Scientist: The target is an aminotransferase class I/class II large domain-containing protein. Both the structures of the complexes and the binding outcomes discussed here are computed predictions, not measurements.
Target sequence: MVPLPVQNAMVAALSDESHVQQQSARYQNRRSILMPALTKSGFTIKHSEAGLYIWCTRNEDCWQSVDWFAALGVLVTPGSFYGDPSFIRIALTARDEQIKSVAERISA
Starting binder sequence: SNELIDYLLDILEEIFLVPDDKDEFEAMEIFIDYFMGIAEDMIKELEKSAGKKGGKDADKKIRLYEMFLAYLKRIQREMQERMRKR

Here is the predicted structure of the unmutated complex.
């Protein structure tokens, strides 16, 4: 059985094409907030130009990066799922307030 | 190539932050338990199929679900640790 918040995320993902222009502006703003904080924390960003994610590395095992973010209460995806075990994937689909909170936490 | 795992990872990434609110925290614990159950069930089903058919594809999928389960266990441990520090 899928909980209601999980169902809501599914619906939002399926409807993204109808809202591309509005969402593009939101994702650009979220990138502009999060990318400088990631770079300051030692991450090299490889892919962020389009789409819903940041693909980045700190030249360490991705599980070390995952643990570092987890200690700050932040969920990121280990690149091992995609065959790149030094990279992580960070979603830009979170709320603007959450993106700002993460940027502050990793900058501290 | 594993649509279910990709789907579940997308959901986890949208959660993004371990909640500070007690009710939201408990809801997230339920999500994590639910996802762990899905992963465990899929491993069991794939092990049954691999035993009869064999093959690299079943083994690869089992490894992906085992990795996903390990990821969820790390999230669960961090949630518990953050609760203790409050």
């Amino acid at each position: 059985m899928v909980p209601l918040p999980v169902q809501n995320a599914m619906v939002a993902a399926l409807s993204d094409e109808s809202h591309v222009q509005q969402q593009s502006a939101r994702y650009q703003n979220r990138r502009s907030i999060l990318m400088p904080a990631l770079t300051k924390s030692g991450f090299t960003i490889k892919h962020s130009e389009a789409g819903l994610y940041i693909w980045c590395t700190r030249n360490e095992d991705c599980w070390q990066s995952v643990d570092w973010f987890a200690a700050l209460g932040v969920l990121v995806t280990p690149g091992s799922f995609y065959g790149d075990p030094s990279f992580i994937r960070i979603a830009l689909t979170a709320r603007d307030e959450q993106i700002k909170s993460v940027a502050e936490r990793i900058s501290a | 190539s594993n649509e279910l795992i990709d789907y579940l990872l997308d959901i986890l990434e949208e959660i993004f932050l371990v909640p500070d609110d007690k009710d939201e925290f408990e809801a997230m614990e339920i999500f994590i338990d639910y996802f762990m159950g899905i992963a465990e069930d899929m491993i069991k089903e794939l092990e049954k199929s691999a035993g009869k058919k064999g093959g690299k594809d079943a083994d690869k999928k089992i490894r992906l679900y085992e990795m996903f389960l390990a990821y969820l266990k790390r999230i669960q441990r961090e949630m518990q640790e953050r609760m203790r520090k409050r």

Scientist: The first design makes three substitutions in the binder: glutamate 13 to aspartate in the first helix, phenylalanine 16 to aspartate in the loop after it, and isoleucine 75 to valine in the third helix. Glu13 hydrogen-bonds to target Thr77 and forms a salt bridge with target Arg89. Phe16 packs against target Ile90, Ala94, Gln98, Ile99 and Val102, and shares a backbone hydrogen bond with target Leu75. Ile75 also touches Leu75. Had the designers chosen this trio, would the binder have held on more firmly?

Colleague: No, less firmly, by prediction. Asp13 keeps its polar contacts and Val75 still meets Leu75, but Asp16 reaches only Gln98 and the whole pose shifts. A charged side chain probably suits that greasy pocket poorly, though the three changes aren't separated. The start remains the baseline.

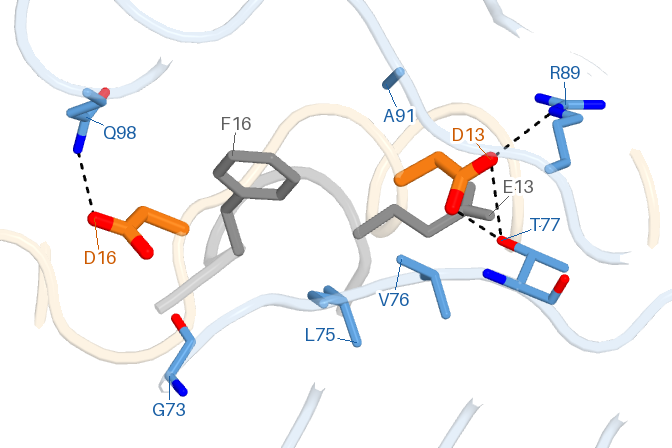
Close-up of phenylalanine 16 to aspartate and glutamate 13 to aspartate, with old side chains gray, new ones orange and target residues blue, including Leu75, Thr77, Arg89, Ala91 and Gln98. Here and below, any dashes link polar atoms that lie close in one sampled model; the text goes by what most predictions agree on, which may be fewer bonds.

Scientist: Next come glutamate 13 to arginine, phenylalanine 31 to valine in the second helix, and arginine 74 to glutamate in the third. Glu13 has the contacts I just gave, Phe31 has no steady contact with the target, and Arg74 packs on target Trp63 and pairs with target Asp67. I'm worried this set might wreck binding. Should I be?

Colleague: Yes, binding is predicted to worsen, and by a large margin. The model doesn't settle on a trustworthy pose, so there are no new contacts to read. Two of the substitutions reverse a charge that faced an opposite charge on the target, which probably hurts. The baseline stays.

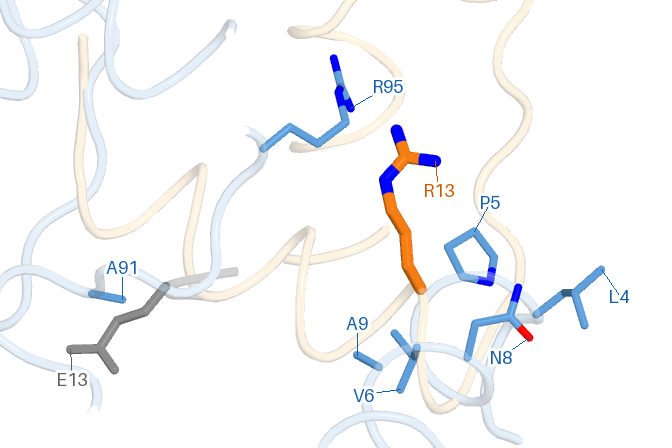
Close-up of glutamate 13 to arginine, laid onto the earlier design's pose, with target residues including Asn8, Ala91 and Arg95.

Scientist: Now methionine 28 to tyrosine in the second helix, with alanine 70 to arginine in the third. Met28 packs on target Leu75, and the binder's Ala70 touches nothing steadily. Would you expect this pair to loosen the binder's hold on the target?

Colleague: No, the prediction is that it tightens. Tyr28 still packs on Leu75, and Arg70 makes no steady contact. Small gains appear elsewhere, such as Val18 reaching Leu75, but the contacts don't clearly explain the improvement. Both substitutions carry forward into a new baseline.

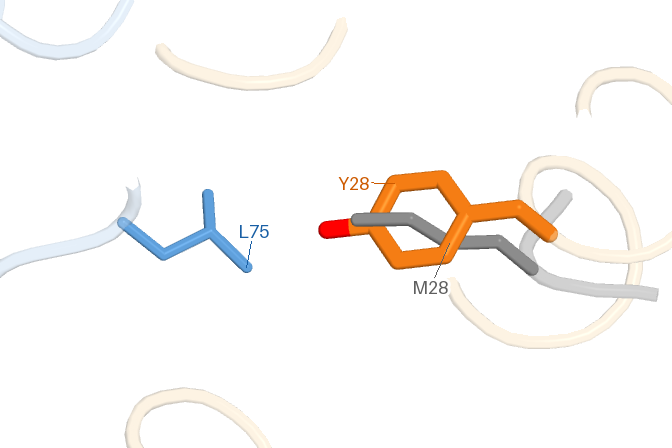
Close-up of methionine 28 to tyrosine, with target Leu75.

Scientist: On that baseline, the next design takes aspartate 6 to glutamate in the first helix, valine 18 to tyrosine in the loop, and tyrosine 34 to asparagine in the second helix. Asp6 sits only at the edge of target Tyr82. Val18 packs on target Gly73 and Leu75 and shares a backbone hydrogen bond with Gly73. Tyr34 has no steady contact. Is binding enhanced by this variant?

Colleague: Yes, enhanced, and the predicted gain is large. Tyr18 keeps the backbone bond and now covers target Ala70, Gly73, Val74 and Leu75, while positions 6 and 34 change little at the interface. The broader aromatic side chain is a plausible contributor, though it isn't tested alone. All three substitutions join the baseline.

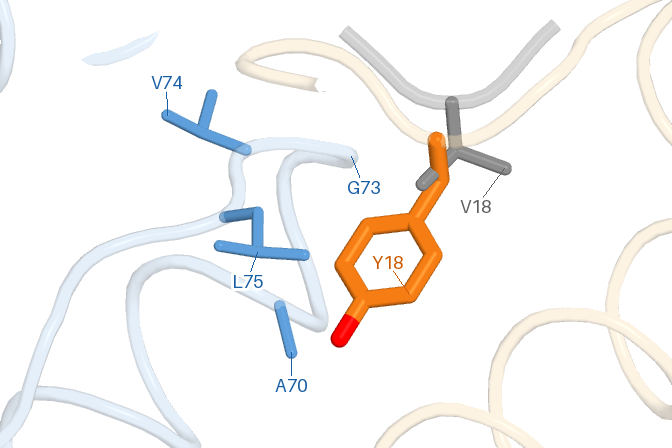
Close-up of valine 18 to tyrosine, with target Ala70, Gly73, Val74 and Leu75.

Scientist: Then leucine 17 to proline in the loop, with methionine 67 to isoleucine and phenylalanine 68 to leucine in the third helix. Leu17 packs on target Gln98, Met67 on target Trp63, Ser80 and Phe81, and Phe68 on Phe81. For this variant, which way does binding go?

Colleague: Sharply downward, according to the prediction. All three new side chains touch the same target residues as before, yet neighbouring Phe16 loses its backbone hydrogen bond with Leu75. Proline's rigid ring may disturb the loop, but the other two substitutions could contribute. The baseline is unchanged.

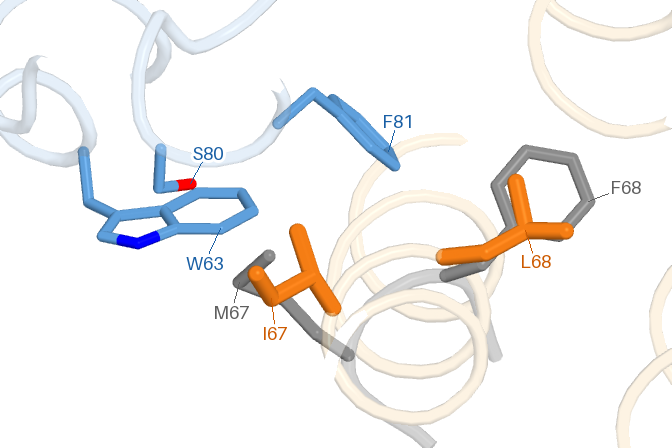
Close-up of methionine 67 to isoleucine and phenylalanine 68 to leucine, with target Trp63, Ser80 and Phe81.

Scientist: Suppose the designers had chosen methionine 67 to isoleucine, arginine 74 to valine and isoleucine 75 to valine, all in the third helix. Met67 covers Trp63, Ser80 and Phe81, Arg74 packs on Trp63 and pairs with Asp67, and Ile75 packs on Leu75. Would the binder have held on more firmly?

Colleague: No, it is predicted to hold less firmly. Ile67 and Val75 keep their contacts, while Val74 only grazes Trp63, Val66 and Asp67. Valine has no charge to offer Asp67, which may be part of the loss. The baseline stays.

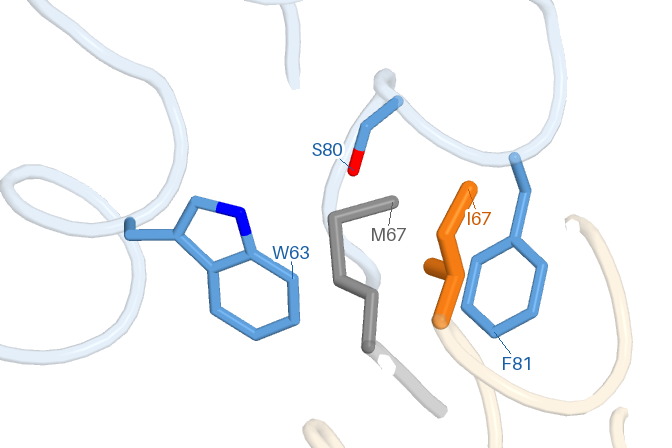
Close-up of methionine 67 to isoleucine, with target Trp63, Ser80 and Phe81.

Scientist: Methionine 67 to isoleucine comes up again, this time with lysine 56 to glutamine, also in the third helix. Lys56 has no steady contact, and Met67 is as before. I'm worried this might harm binding. Should I be?

Colleague: Yes, the model expects weaker binding. Gln56 still touches nothing, and Ile67 meets the same three target residues. The contacts don't explain the drop, though position 67 is the likelier source because it is the one at the interface. Neither substitution is kept.

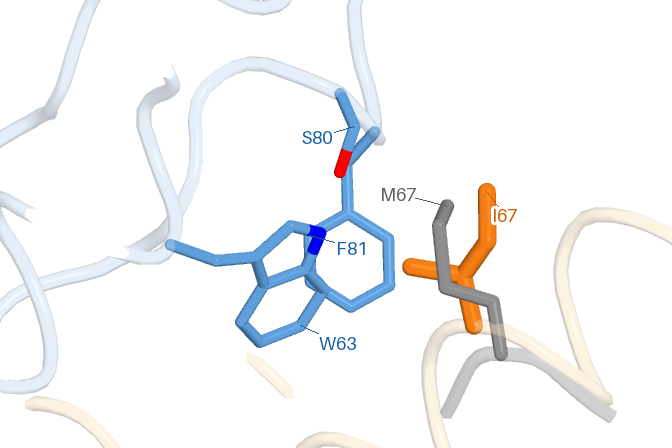
Close-up of methionine 67 to isoleucine, with target Trp63, Ser80 and Phe81.

Scientist: What about phenylalanine 25 to leucine in the second helix, with glutamate 81 to arginine in the third? Neither old residue has a steady contact with the target. Would you expect the hold to loosen?

Colleague: No, the predicted hold is about the same. Neither new residue touches the target steadily either, which fits the small effect. Arg82 does lose its hydrogen bond to the backbone of target Ala70, without visible cost. The baseline stands.

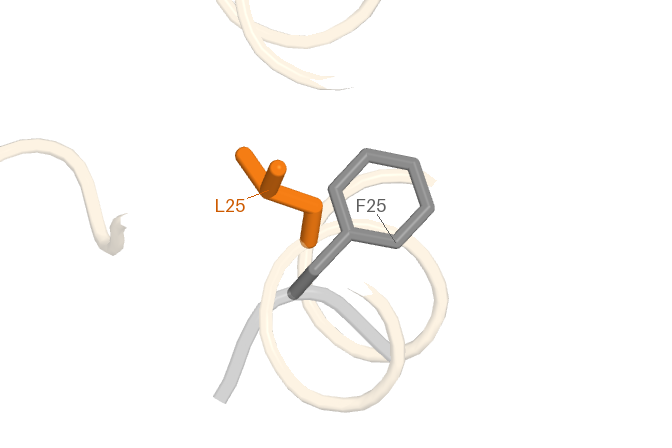
Close-up of phenylalanine 25 to leucine, with no target residue close enough to be drawn.

Scientist: The next design changes tyrosine 18 to lysine and arginine 82 to asparagine. Tyr18 packs on Ala70, Gly73, Val74 and Leu75 and shares the backbone bond with Gly73. Arg82, in the third helix, hydrogen-bonds to the backbone of target Ala70. Is binding enhanced?

Colleague: No, it is diminished, and the predicted loss is large. Lys18 only skims Gly73, Asn82 only skims Ala70 and Gly73, and the pose shifts. Lysine's charge probably suits this largely nonpolar patch less well than an aromatic ring, but the pair can't be split. The baseline is kept.

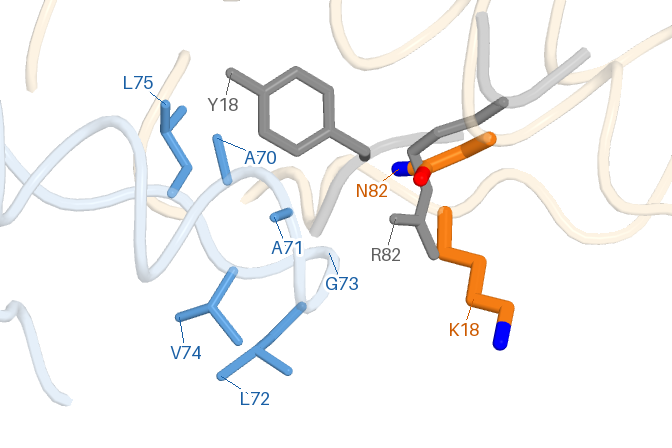
Close-up of tyrosine 18 to lysine and arginine 82 to asparagine, with target residues including Ala70, Gly73, Val74 and Leu75.

Scientist: Now two neighbours in the first helix: leucine 12 to tyrosine and glutamate 13 to aspartate. Leu12 lies at the fringe of Leu75. Glu13 bonds to Thr77, pairs with Arg89 and packs on target Ala91. In which direction does binding move?

Colleague: Downward, by a wide predicted margin. Tyr12 packs on Leu75 more fully, and Asp13 retains every contact Glu13 had. The contacts therefore don't account for the loss; a bulkier side chain at 12 may fit badly. The baseline stays.

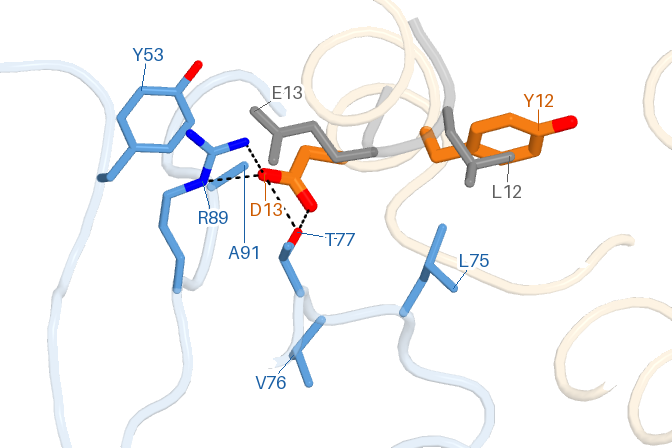
Close-up of glutamate 13 to aspartate and leucine 12 to tyrosine, the old binder laid onto the new pose, with target residues including Leu75, Thr77, Arg89 and Ala91.

Scientist: Had the designers chosen glutamate 14 to asparagine in the first helix and leucine 64 to asparagine in the third, would the grip be firmer? Glu14 is marginal to target Thr93, and Leu64 is marginal to Phe81.

Colleague: No, about as firm as before, in the model's view. Asn14 gains a hydrogen bond to Thr93, while Asn64 stays marginal to Phe81. One extra polar contact at the rim seems to add little. The baseline doesn't change.

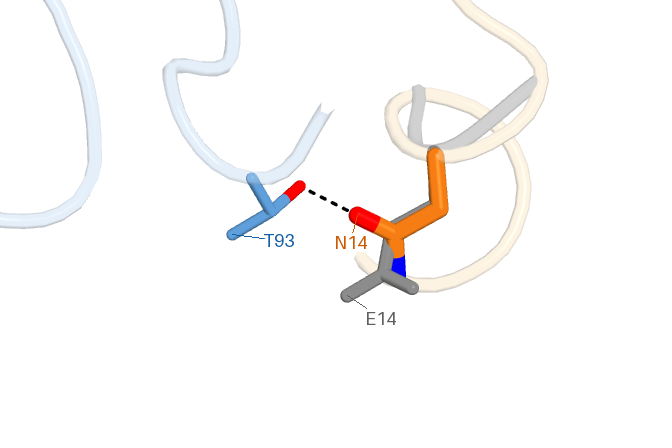
Close-up of glutamate 14 to asparagine, with target Thr93.

Scientist: Leucine 12 to serine is paired with methionine 67 to isoleucine. Leu12 is at the fringe of Leu75, and Met67 packs on Trp63, Ser80 and Phe81. Is there reason to worry?

Colleague: There is: binding is predicted to worsen. Ser12 stays at the fringe, Ile67 no longer packs on Trp63, and Tyr71 loses its hydrogen bond to the backbone of target Val76. Either substitution could be responsible. The baseline remains.

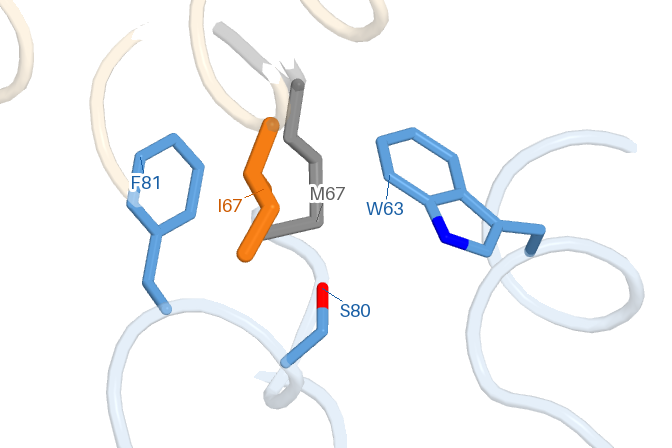
Close-up of methionine 67 to isoleucine, with target Trp63, Ser80 and Phe81.

Scientist: Next, tyrosine 18 to leucine in the loop and phenylalanine 68 to leucine in the third helix. Tyr18 has its four packing partners and the backbone bond, and Phe68 packs on Phe81. Does this loosen the hold?

Colleague: Yes, the hold is predicted to loosen. Leu18 keeps the backbone bond but packs only on Gly73 and Leu75, and Leu68 still meets Phe81. The smaller side chain at 18 covers less of the target, which is a likely factor. Neither substitution is adopted.

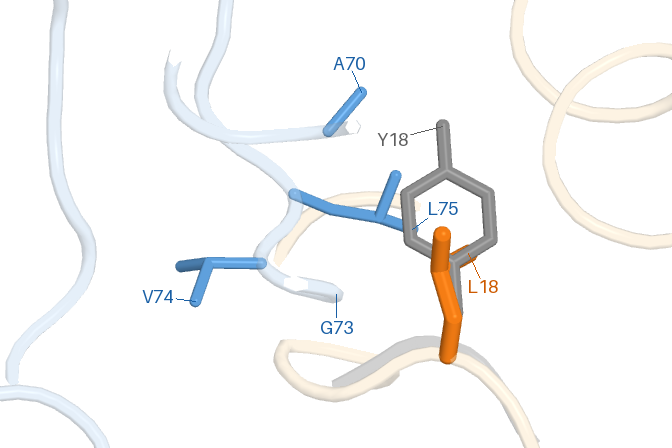
Close-up of tyrosine 18 to leucine, with target Ala70, Gly73, Val74 and Leu75.

Scientist: Then leucine 12 to alanine and phenylalanine 16 to valine. Leu12 is again at the fringe of Leu75. Phe16 has its backbone bond with Leu75 and packs on Ala91, Ala94, Gln98, Ile99 and Val102. Is binding improved?

Colleague: No, the prediction is weaker binding. Val16 keeps the backbone bond but packs only on Ala94 and Val102, and Ala12 has no steady contact. Valine is probably too small to fill the space phenylalanine did. The baseline holds.

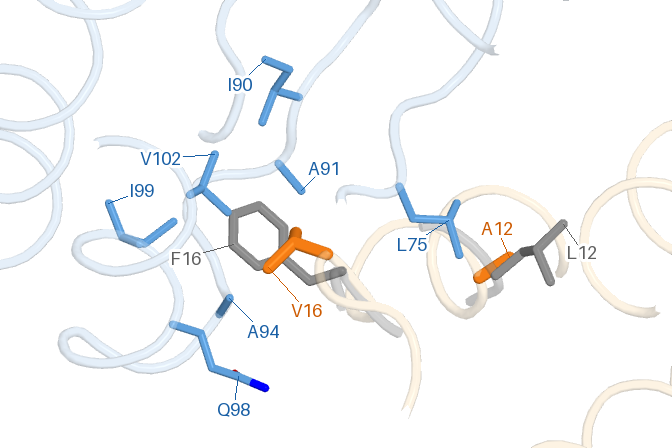
Close-up of phenylalanine 16 to valine and leucine 12 to alanine, with target residues including Leu75, Ala91, Ala94, Gln98, Ile99 and Val102.

Scientist: Glutamate 6 to phenylalanine is combined with glutamate 13 to aspartate, both in the first helix. Glu6 only brushes Tyr82, and Glu13 has its contacts with Thr77, Arg89 and Ala91. What direction does binding take?

Colleague: No directional change is predicted. Phe6 packs on Phe81 and Tyr82, and Asp13 preserves all of Glu13's contacts. Aspartate carries the same charge, which may be why it is tolerated here. The baseline is retained.

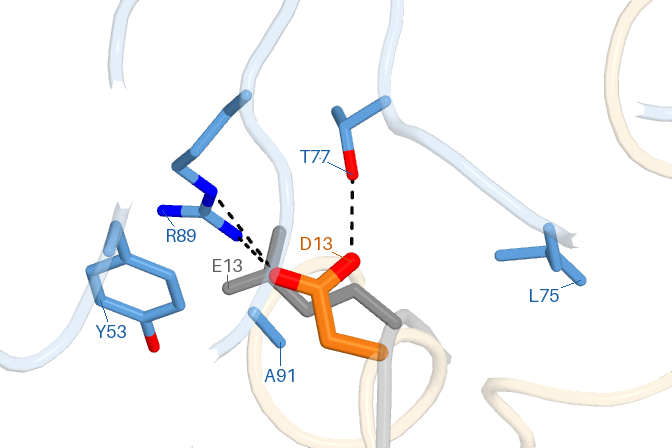
Close-up of glutamate 13 to aspartate, with target Tyr53, Leu75, Thr77, Arg89 and Ala91.

Scientist: Consider glutamate 13 to aspartate, leucine 17 to proline and arginine 74 to valine together. Glu13 is as before, Leu17 packs on Gln98, and Arg74 packs on Trp63 and pairs with Asp67. Would this binder hold more firmly?

Colleague: No, far less firmly, by prediction. The pose shifts: Asp13 keeps Arg89 but loses Thr77, Pro17 moves to Ala94, and Val74 barely meets Val66. Phe16's backbone bond with Leu75 is lost again alongside proline 17, so a disturbed loop is a reasonable suspicion. The baseline survives.

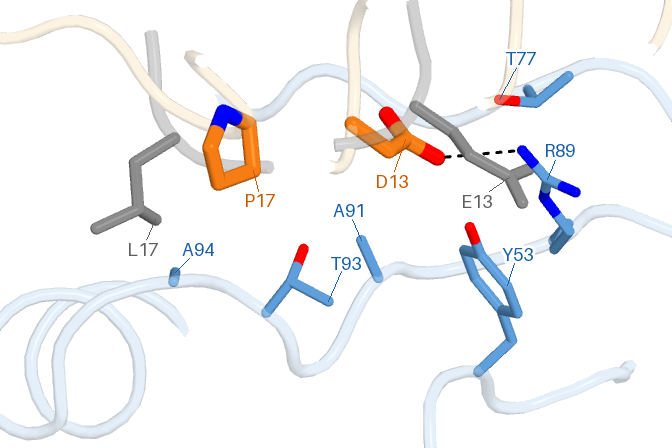
Close-up of glutamate 13 to aspartate and leucine 17 to proline, the old binder laid onto the new pose, with target residues including Thr77, Arg89, Ala91 and Ala94.

Scientist: And glutamate 14 to lysine, leucine 17 to asparagine and tyrosine 71 to leucine? Glu14 is marginal to Thr93, and Leu17 packs on Gln98. Tyr71, in the third helix, packs on Trp63, Pro78 and Phe81 and hydrogen-bonds to the backbone of Val76. Should this set concern me?

Colleague: It should, as a large loss is predicted. Lys14 packs on target Ala12, Ala13 and Thr93, and Asn17 hydrogen-bonds to target Arg105. Leu71 keeps its packing but can't make the hydrogen bond to Val76, since leucine has no polar group. That may matter, though three changes are mixed here. None is carried forward.

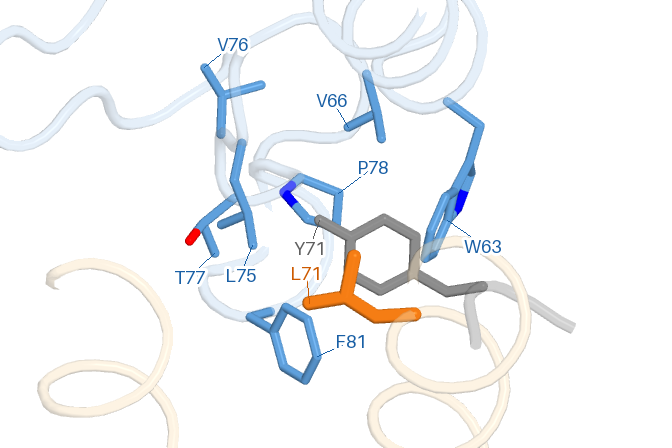
Close-up of tyrosine 71 to leucine, with target residues including Trp63, Val76, Pro78 and Phe81.

Scientist: So which design finishes best?

Colleague: The baseline that has stood since tyrosine 18 came in. It differs from the start by aspartate 6 to glutamate, valine 18 to tyrosine, methionine 28 to tyrosine, tyrosine 34 to asparagine and alanine 70 to arginine, and its predicted binding is far better than the start's.
Final binder sequence: SNELIEYLLDILEEIFLYPDDKDEFEAYEIFIDNFMGIAEDMIKELEKSAGKKGGKDADKKIRLYEMFLRYLKRIQREMQERMRKR

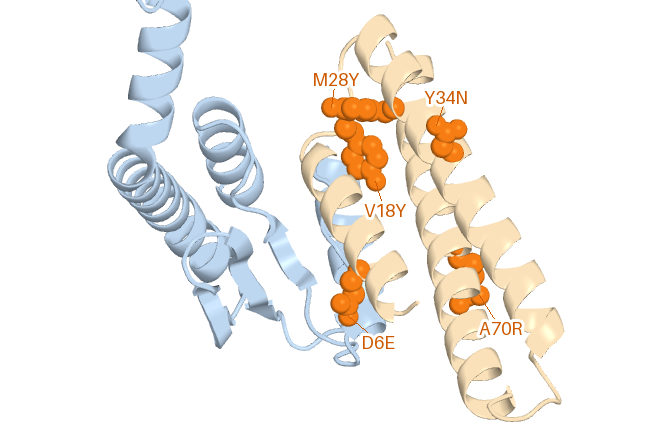
The whole final complex, target pale blue and binder pale orange, with the side chains that differ from the start as orange spheres.

Scientist: What does this target want from a binder?

Colleague: The predictions favor a large aromatic at 18, spread over Ala70, Gly73, Val74 and Leu75; valine, leucine and lysine all appear in weaker designs. They favor phenylalanine at 16, in the pocket lined by Ala91, Ala94, Ile99 and Val102, where aspartate and valine both accompany losses. Position 13 seems to need a negative charge facing Arg89. Aspartate can serve, while arginine appears only in a design that fares far worse.

In the third helix, they favor keeping Met67 and Tyr71 against Trp63 and Phe81, and a positive charge at 74 facing Asp67. Every design that changes one of these is predicted to be weaker, though always with other substitutions present. Leu12 looks sensitive too, for reasons the contacts don't show.

What to avoid is proline at 17, charge in the nonpolar patches, and reversed charges opposite Arg89 or Asp67. Positions away from the interface, such as 25 and 81, appear freer to vary.